Biochemist: Which surface does this nanobody cover? The target is a helix-turn-helix family protein from Bacillales, possibly a single domain of it.

The target sequence is MSNKRENLIILRGEKSRREIAAILEITPQMLGAIERGSRTPSLNLAKKIADLYNKPIDDIFFNLKGNEMCLL

The starting nanobody is QVQLVETGGGLVQTGGSLRLSCKASGRDIEILAWGWFRQAPGKERDFVAKINAASGATTYADSVKGRFTISRDNASNMVYLLMNNLKPEDTAVYYCAALVAVSDDYGDDGVHFYWGQGTQVTVSS

Here is the predicted structure of the unmutated complex.
Amino acid sequence: MSNKRENLIILRGEKSRREIAAILEITPQMLGAIERGSRTPSLNLAKKIADLYNKPIDDIFFNLKGNEMCLL
Amino acid sequence: QVQLVETGGGLVQTGGSLRLSCKASGRDIEILAWGWFRQAPGKERDFVAKINAASGATTYADSVKGRFTISRDNASNMVYLLMNNLKPEDTAVYYCAALVAVSDDYGDDGVHFYWGQGTQVTVSS
């Protein structure tokens, strides 16, 4: 099942992963993994992402659909 | 491990009220936000309400605005859902959820989303 963080992809919009990752001081591969949900950001990185997009952290990382959790 | 435990569910008449509670426990945790979700039989789990733990800012699903109130108590690691003017369509299992920063001894913390076990709310006509 997908843990895709679509809010992040929408917020990045037409900017490349390379551009956003450079601002966040991470690799484009790390940003991609976070966007796909395969990696969980540290608190410090989550705060940097929230500040970059000028959104509260829960508007980005709180899953409003409730159906994206896939366990065993 | 982070555990969320809901209480306060039950059977209530149409037009009645209930107050749900949820307590978070775990070592070295920081609650960033709380939420309530609900799932009726055969339906997907739907968003009900969320609250930012630091600011207290709230968001509600349209179906519950004006009837439900989410609040939190940071000192006790608790979140609440006050449900007024209940309707039969509010019948569901209600789940507490939390966005939590968890620290470990190996240098990385993580921001994770946790679910409670759920509590049944049944609204009779």

Structural biologist: A patch of helices and loops around target Leu43, Phe61, Phe62 and Leu64, with an acidic pair, Asp58 and Asp59. Numbering is sequential along each chain, without an antibody scheme. All structures and binding outcomes here are computed, not measured.

Biochemist: Call the best design so far the template. Does mutating the binder with p.Leu99Ile/p.Asp109Lys/p.His112Phe gain or lose affinity?

Structural biologist: It loses predicted affinity. Ile99 adds target Ile57 and Phe62 to its contacts, Lys109 gains a backbone hydrogen bond with target Leu43, and Phe112 stays on target Thr40. However, binder Phe37 leaves target Leu64, and binder Asn52 stops packing against target Asp58, which may offset those gains.

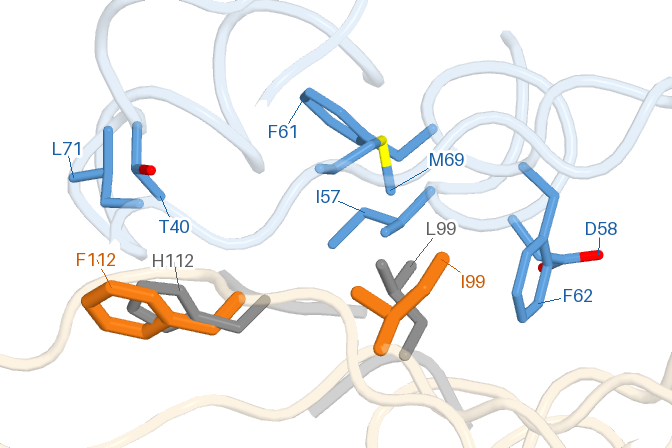
Mutations p.Leu99Ile/p.His112Phe, old side chains gray and new ones orange, with target residues including Thr40, Ile57 and Phe62 in blue. The close-ups each come from a single predicted structure, whose polar contacts are dashed; the text goes by what most predictions agree on, which may be fewer bonds.

Biochemist: Is p.Asp108Glu/p.Asp109Leu/p.Gly110Leu a good or bad idea for binding?

Structural biologist: Good: modelled affinity rises, and this becomes the template. This stretch of CDR3 previously made little contact. Now Glu108 and Leu110 rest against target Ser42, while Leu109 meets target Leu43 through packing and a backbone hydrogen bond. Leucine plausibly suits that nonpolar neighbour better than aspartate.

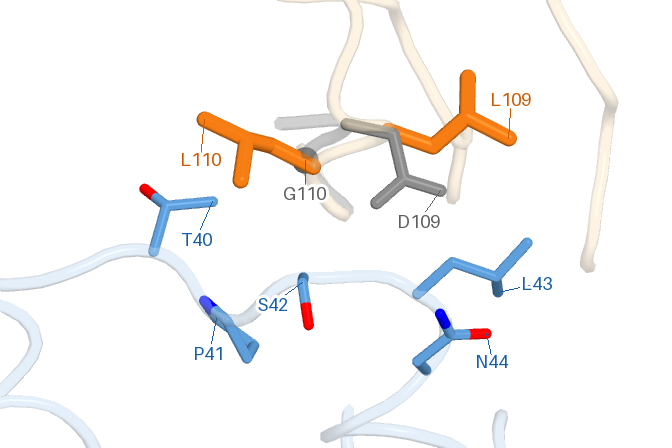
Mutations p.Asp109Leu/p.Gly110Leu beside target Ser42 and Leu43.

Biochemist: How does p.Leu99Phe/p.Glu108His/p.Leu110Val alter recognition?

Structural biologist: Predicted recognition worsens sharply. In the template, Leu99 touches target Phe61, and the other two touch target Ser42. The mutant cannot be placed reliably, so there are no new contacts to explain why.

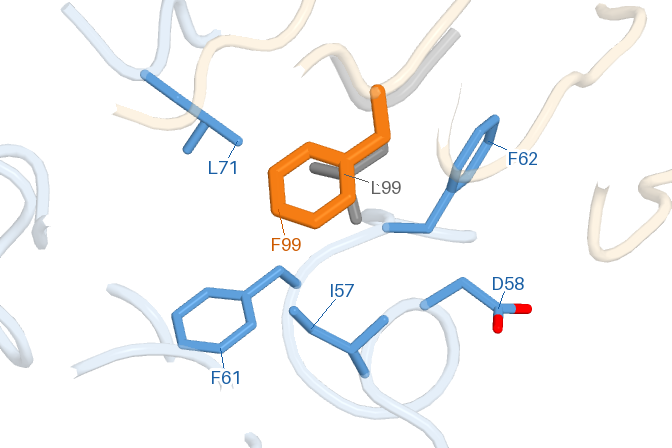
Mutation p.Leu99Phe with target Ile57, Phe61 and Phe62.

Biochemist: Does p.Glu108Asn/p.Leu109Glu/p.His112Gln gain or lose affinity?

Structural biologist: It loses affinity in the model. Asn108 lets go of target Ser42, while Gln112 retains target Thr40. Glu109 keeps the backbone bond but puts a charge beside target Leu43, probably a poorer match.

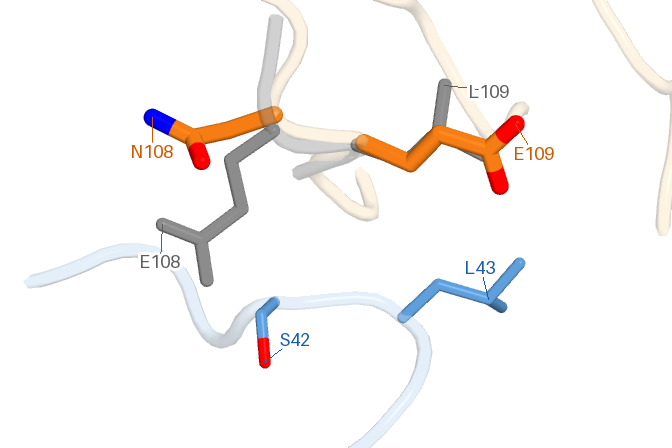
Mutations p.Glu108Asn/p.Leu109Glu with target Ser42 and Leu43.

Biochemist: And p.Asn52Gly/p.Leu109Arg, good idea or bad?

Structural biologist: Bad; predicted binding drops. Gly52 lacks the side chain that hydrogen-bonds to target Asp58. Arg109 preserves the backbone bond but brings charge to nonpolar target Leu43. Either could cost more than new contacts near the target's C-terminus return.

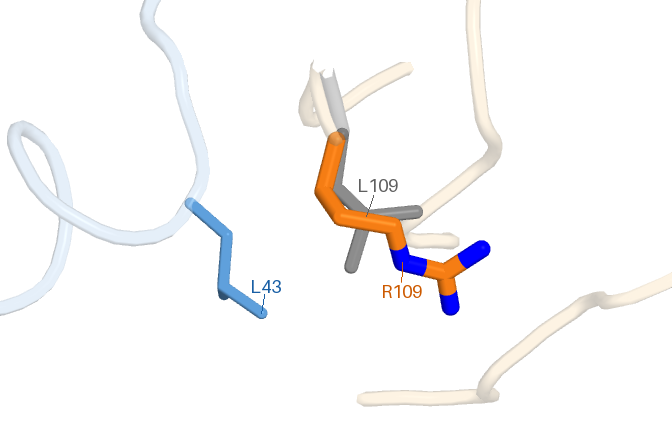
Mutation p.Leu109Arg beside target Leu43.

Biochemist: What does p.Glu30Asp/p.Val111Thr do to recognition?

Structural biologist: Computed recognition becomes much worse. Asp30 loses only a glancing contact with target Leu43. Thr111 keeps valine's backbone bond to target Pro41 and even adds another hydrogen bond there. Placing a hydroxyl near target Leu43 may be costly, but the contacts hardly explain so large a drop.

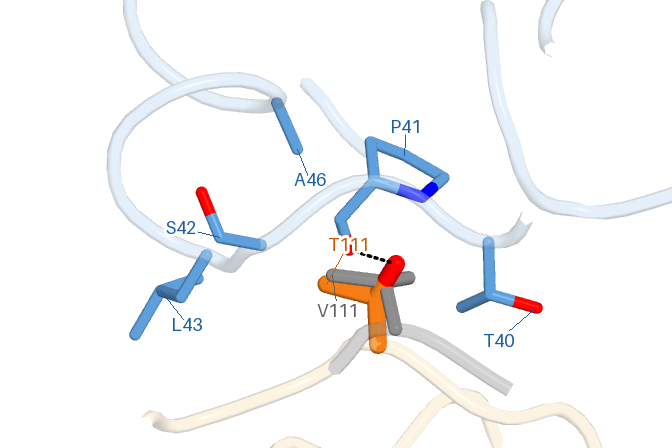
Mutation p.Val111Thr among target Pro41, Leu43 and Ala46.

Biochemist: Is affinity gained or lost with p.Lys50Arg/p.Leu99Phe?

Structural biologist: A large loss is predicted, with no dependable binding arrangement. The template's Lys50 forms salt bridges with target Asp58 and Asp59 and lies against target Phe62 and Leu64. Arginine keeps the charge but changes the shape. Both designs containing Phe99 fare this way, hinting that its ring fits poorly beside target Phe61.

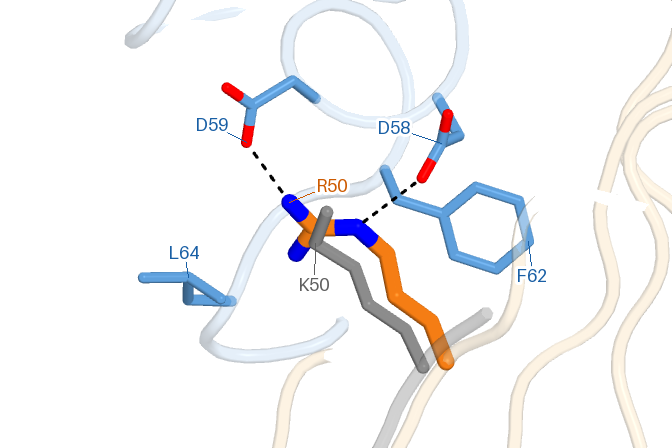
Mutation p.Lys50Arg with target Asp58, Asp59, Phe62 and Leu64.

Biochemist: Is p.Leu32Phe/p.Leu99Met good or bad for binding?

Structural biologist: Bad; expected binding falls steeply. Phe32 stays on target Leu43, and Met99 spreads beyond target Phe61 to Ile57, Asp58 and Phe62. The extra contacts could reflect crowding, though neither mutation is isolated.

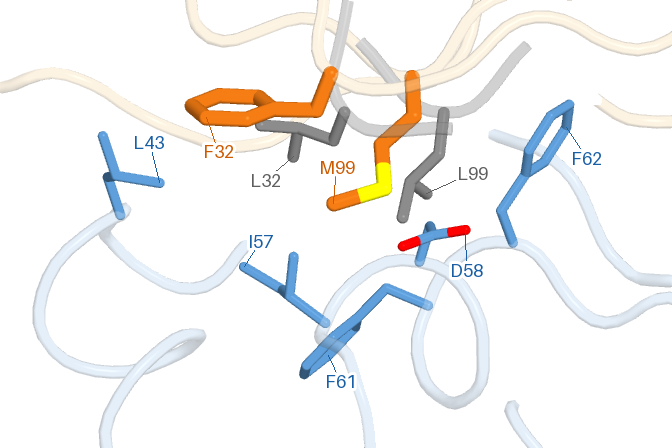
Mutations p.Leu32Phe/p.Leu99Met with target Leu43, Ile57 and Phe61.

Biochemist: How does p.Ser103Pro/p.Phe113Met change recognition?

Structural biologist: Predicted recognition improves, and both mutations enter the template. Met113 keeps target Phe62 but gives up target Asn63, and position 103 has no lasting contact before or after. Flexible methionine might fit the aromatic ring better, or proline might steady the loop.

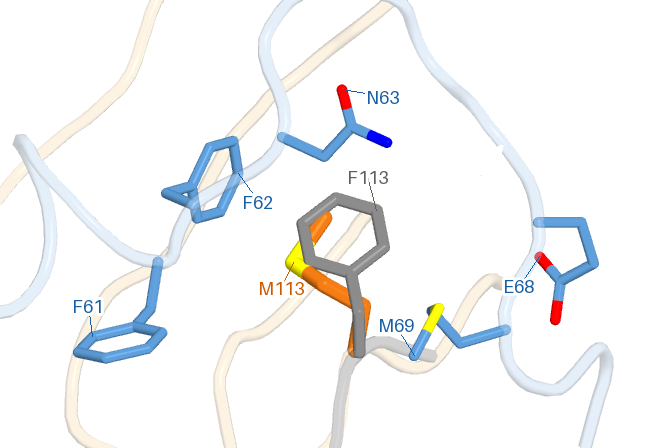
Mutation p.Phe113Met near target Phe62 and Asn63.

Biochemist: Does p.Val100Ile/p.His112Asn gain or lose affinity against that template?

Structural biologist: It gains modelled affinity and becomes the template. Asn112 sits against target Thr40 as histidine did, and Ile100, like valine, makes no stable contact. Binder Val111 now also reaches target Ala46, suggesting that the loop settles differently.

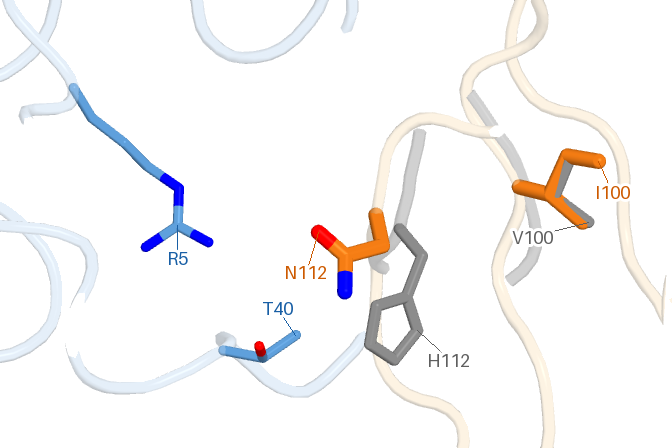
Mutations p.Val100Ile/p.His112Asn with target Arg5 and Thr40.

Biochemist: Good idea or bad: p.Leu32Phe/p.Ala53Ser?

Structural biologist: Neither, really. Predicted binding holds about steady, so the template stays. Phe32 covers target Leu43 and Ile57 just as leucine does, and position 53 remains unengaged. That tolerance points toward Met99 as the cause of the earlier loss, although the template differed.

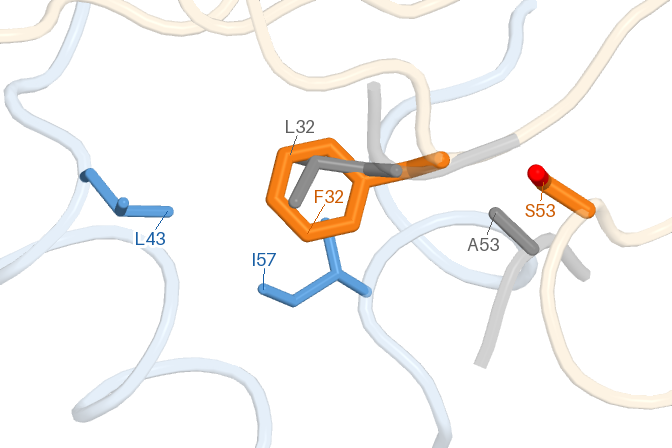
Mutations p.Leu32Phe/p.Ala53Ser with target Leu43 and Ile57.

Biochemist: How does recognition respond to p.Glu30Phe/p.Asn52Gln/p.Met113Lys?

Structural biologist: It worsens greatly in the prediction. Gln52 preserves the hydrogen bond to target Asp58, while Phe30 finds no steady partner. Lys113 sets a charge against hydrophobic target Phe62, a plausible penalty. Binder Leu32 and Ala101 also lose target Ile57 and Leu43, respectively.

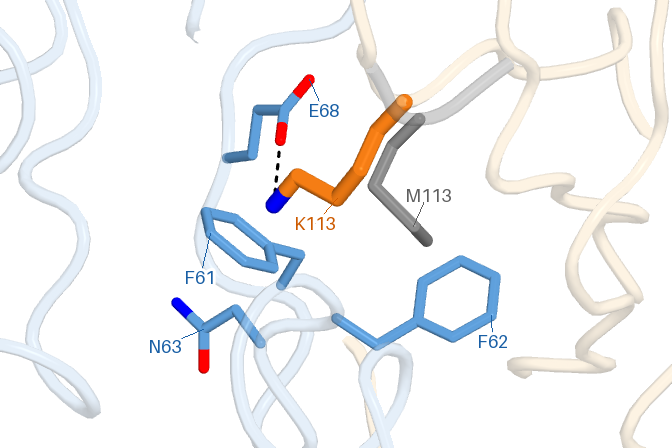
Mutation p.Met113Lys near target Phe61 and Phe62.

Biochemist: Does affinity rise or fall with p.Trp34Met/p.Tyr106Ser?

Structural biologist: Neither; computed affinity is roughly conserved, and the template stands. Binder position 34 only grazes target Phe62 either way, and 106 has no persistent contact, so these rings seem to contribute little to the interface.

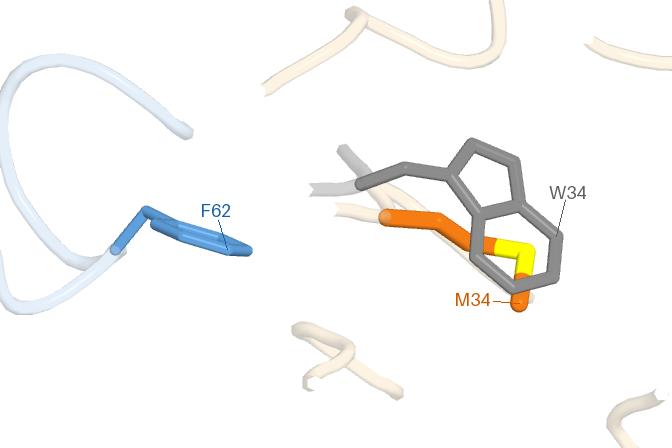
Mutation p.Trp34Met near target Phe62.

Biochemist: Is p.Glu30Tyr/p.Leu99Gly/p.Leu109Trp a good or bad move?

Structural biologist: Bad; predicted binding drops heavily, and no trustworthy complex emerges. Gly99 removes the side chain lying against target Asp58 and Phe61, while the other mutations add bulk where the template meets target Leu43. Their effects cannot be separated.

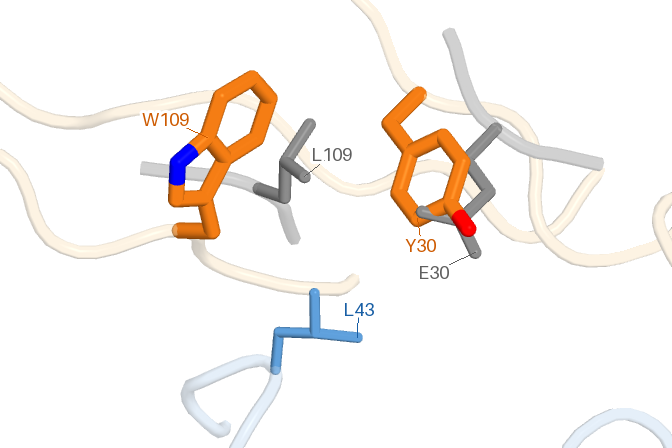
Mutations p.Glu30Tyr/p.Leu109Trp with target Leu43.

Biochemist: How does p.Glu108Gln/p.Val111Tyr affect recognition?

Structural biologist: Modelled recognition is far worse. Gln108 leaves target Ser42. Tyr111 reaches target Thr40 and Phe61 but forfeits valine's backbone bond to target Pro41 and its contact with Leu43. Binder Leu32 and Ala101 lose that leucine too, as though the ring wedges the surfaces apart.

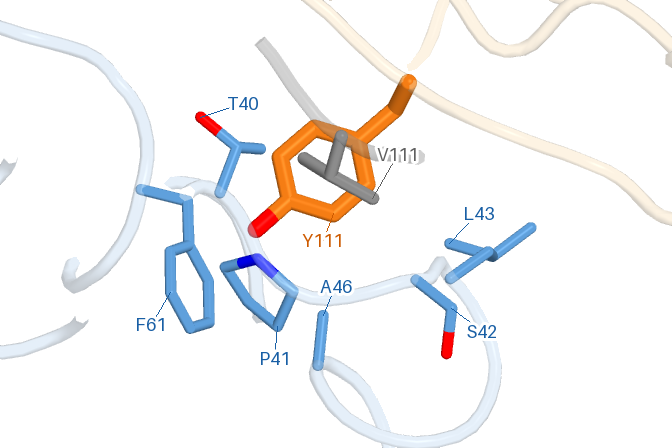
Mutation p.Val111Tyr among target Pro41, Leu43 and Phe61.

Biochemist: Does p.Ala97Thr/p.Leu99Asn gain or lose affinity?

Structural biologist: It loses a great deal of predicted affinity. Thr97 meets target Phe62 more fully than alanine. Asn99 leaves target Asp58 and hydrogen-bonds to the backbone of target Phe61 and Phe62. Those bonds may not repay the cost of stripping water from an amide among aromatic rings.

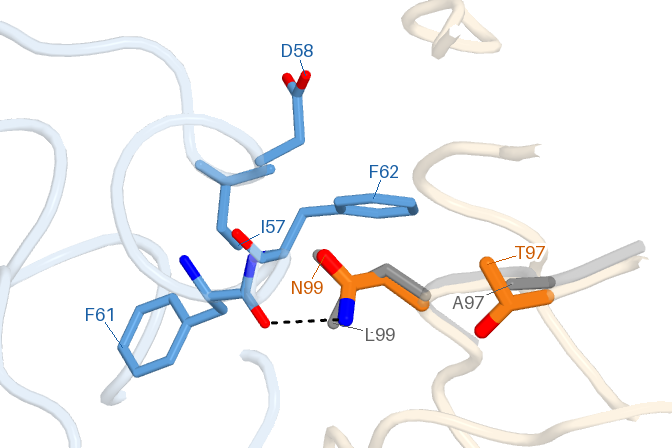
Mutations p.Ala97Thr/p.Leu99Asn with target Asp58, Phe61 and Phe62.

Biochemist: What about p.Glu30Asp/p.Leu109Thr, good or bad?

Structural biologist: Bad; expected binding drops. Asp30 no longer brushes target Leu43. Thr109 keeps its backbone bond and packing there but offers less nonpolar surface. Binder Leu32 and Glu108 also lose target Leu43 and Ser42, respectively, suggesting a looser fit.

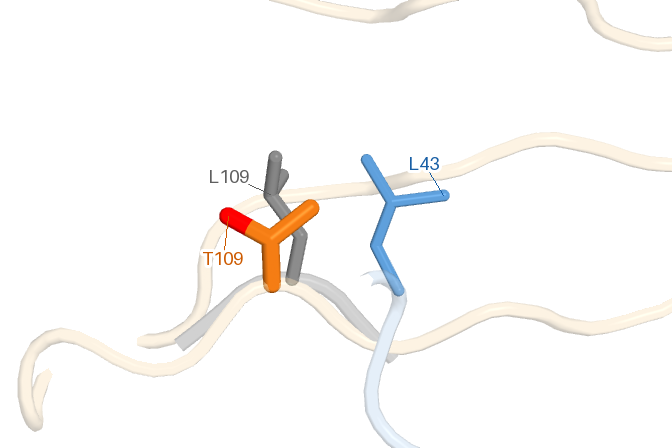
Mutation p.Leu109Thr beside target Leu43.

Biochemist: How does p.Asn52Arg/p.Leu110Ile/p.Asn112Arg alter recognition?

Structural biologist: Predicted recognition worsens. Arg52 replaces a hydrogen bond with salt bridges to target Asp58 and Asp59, and Arg112 adds a hydrogen bond to target Thr40. But Ile110 shifts from target Ser42 to Thr40, and binder Leu32 loses target Leu43 and Ile57. The lost packing may outweigh the polar gains.

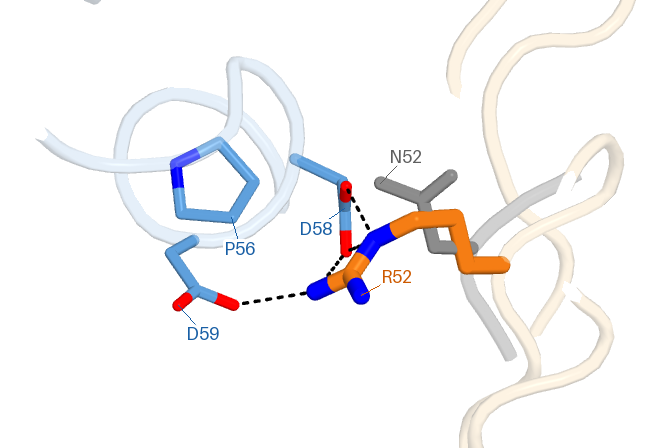
Mutation p.Asn52Arg with target Pro56, Asp58 and Asp59.

Biochemist: Which design is best overall?

Structural biologist: The one carrying p.Val100Ile/p.Ser103Pro/p.Asp108Glu/p.Asp109Leu/p.Gly110Leu/p.His112Asn/p.Phe113Met. It is predicted to bind far better than the starting nanobody, with a confidently modelled interface.

Its sequence is QVQLVETGGGLVQTGGSLRLSCKASGRDIEILAWGWFRQAPGKERDFVAKINAASGATTYADSVKGRFTISRDNASNMVYLLMNNLKPEDTAVYYCAALIAVPDDYGELLVNMYWGQGTQVTVSS

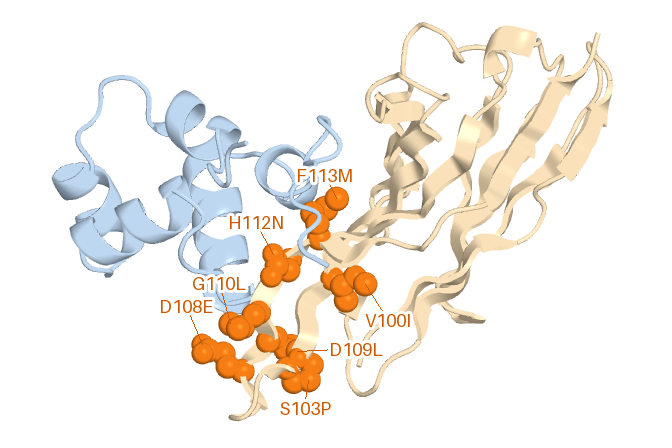
The whole final complex, target pale blue and binder pale orange, with side chains that differ from the start as orange spheres.

Biochemist: So what does this target want from a binder?

Structural biologist: The predictions favor a CDR3 that follows target Thr40 to Leu43, with Leu109 and Val111 combining backbone hydrogen bonds and nonpolar packing, Glu108 and Leu110 against target Ser42, and Asn112 on target Thr40. They favor hydrophobic cover for target Phe61, Phe62 and Leu64 from binder Leu99, Met113, Phe37 and Phe47, and accept leucine or phenylalanine at binder position 32. Binder Lys50 pairs with both target aspartates, supported by Asn52.

Because the mutations come in groups, what to avoid is an inference: on the binder, replacing Leu99, putting polar or charged side chains at 109, lysine at 113, or threonine or tyrosine at 111. Extra hydrogen bonds and salt bridges do not raise predicted affinity in designs that also give up well-fitted hydrophobic packing.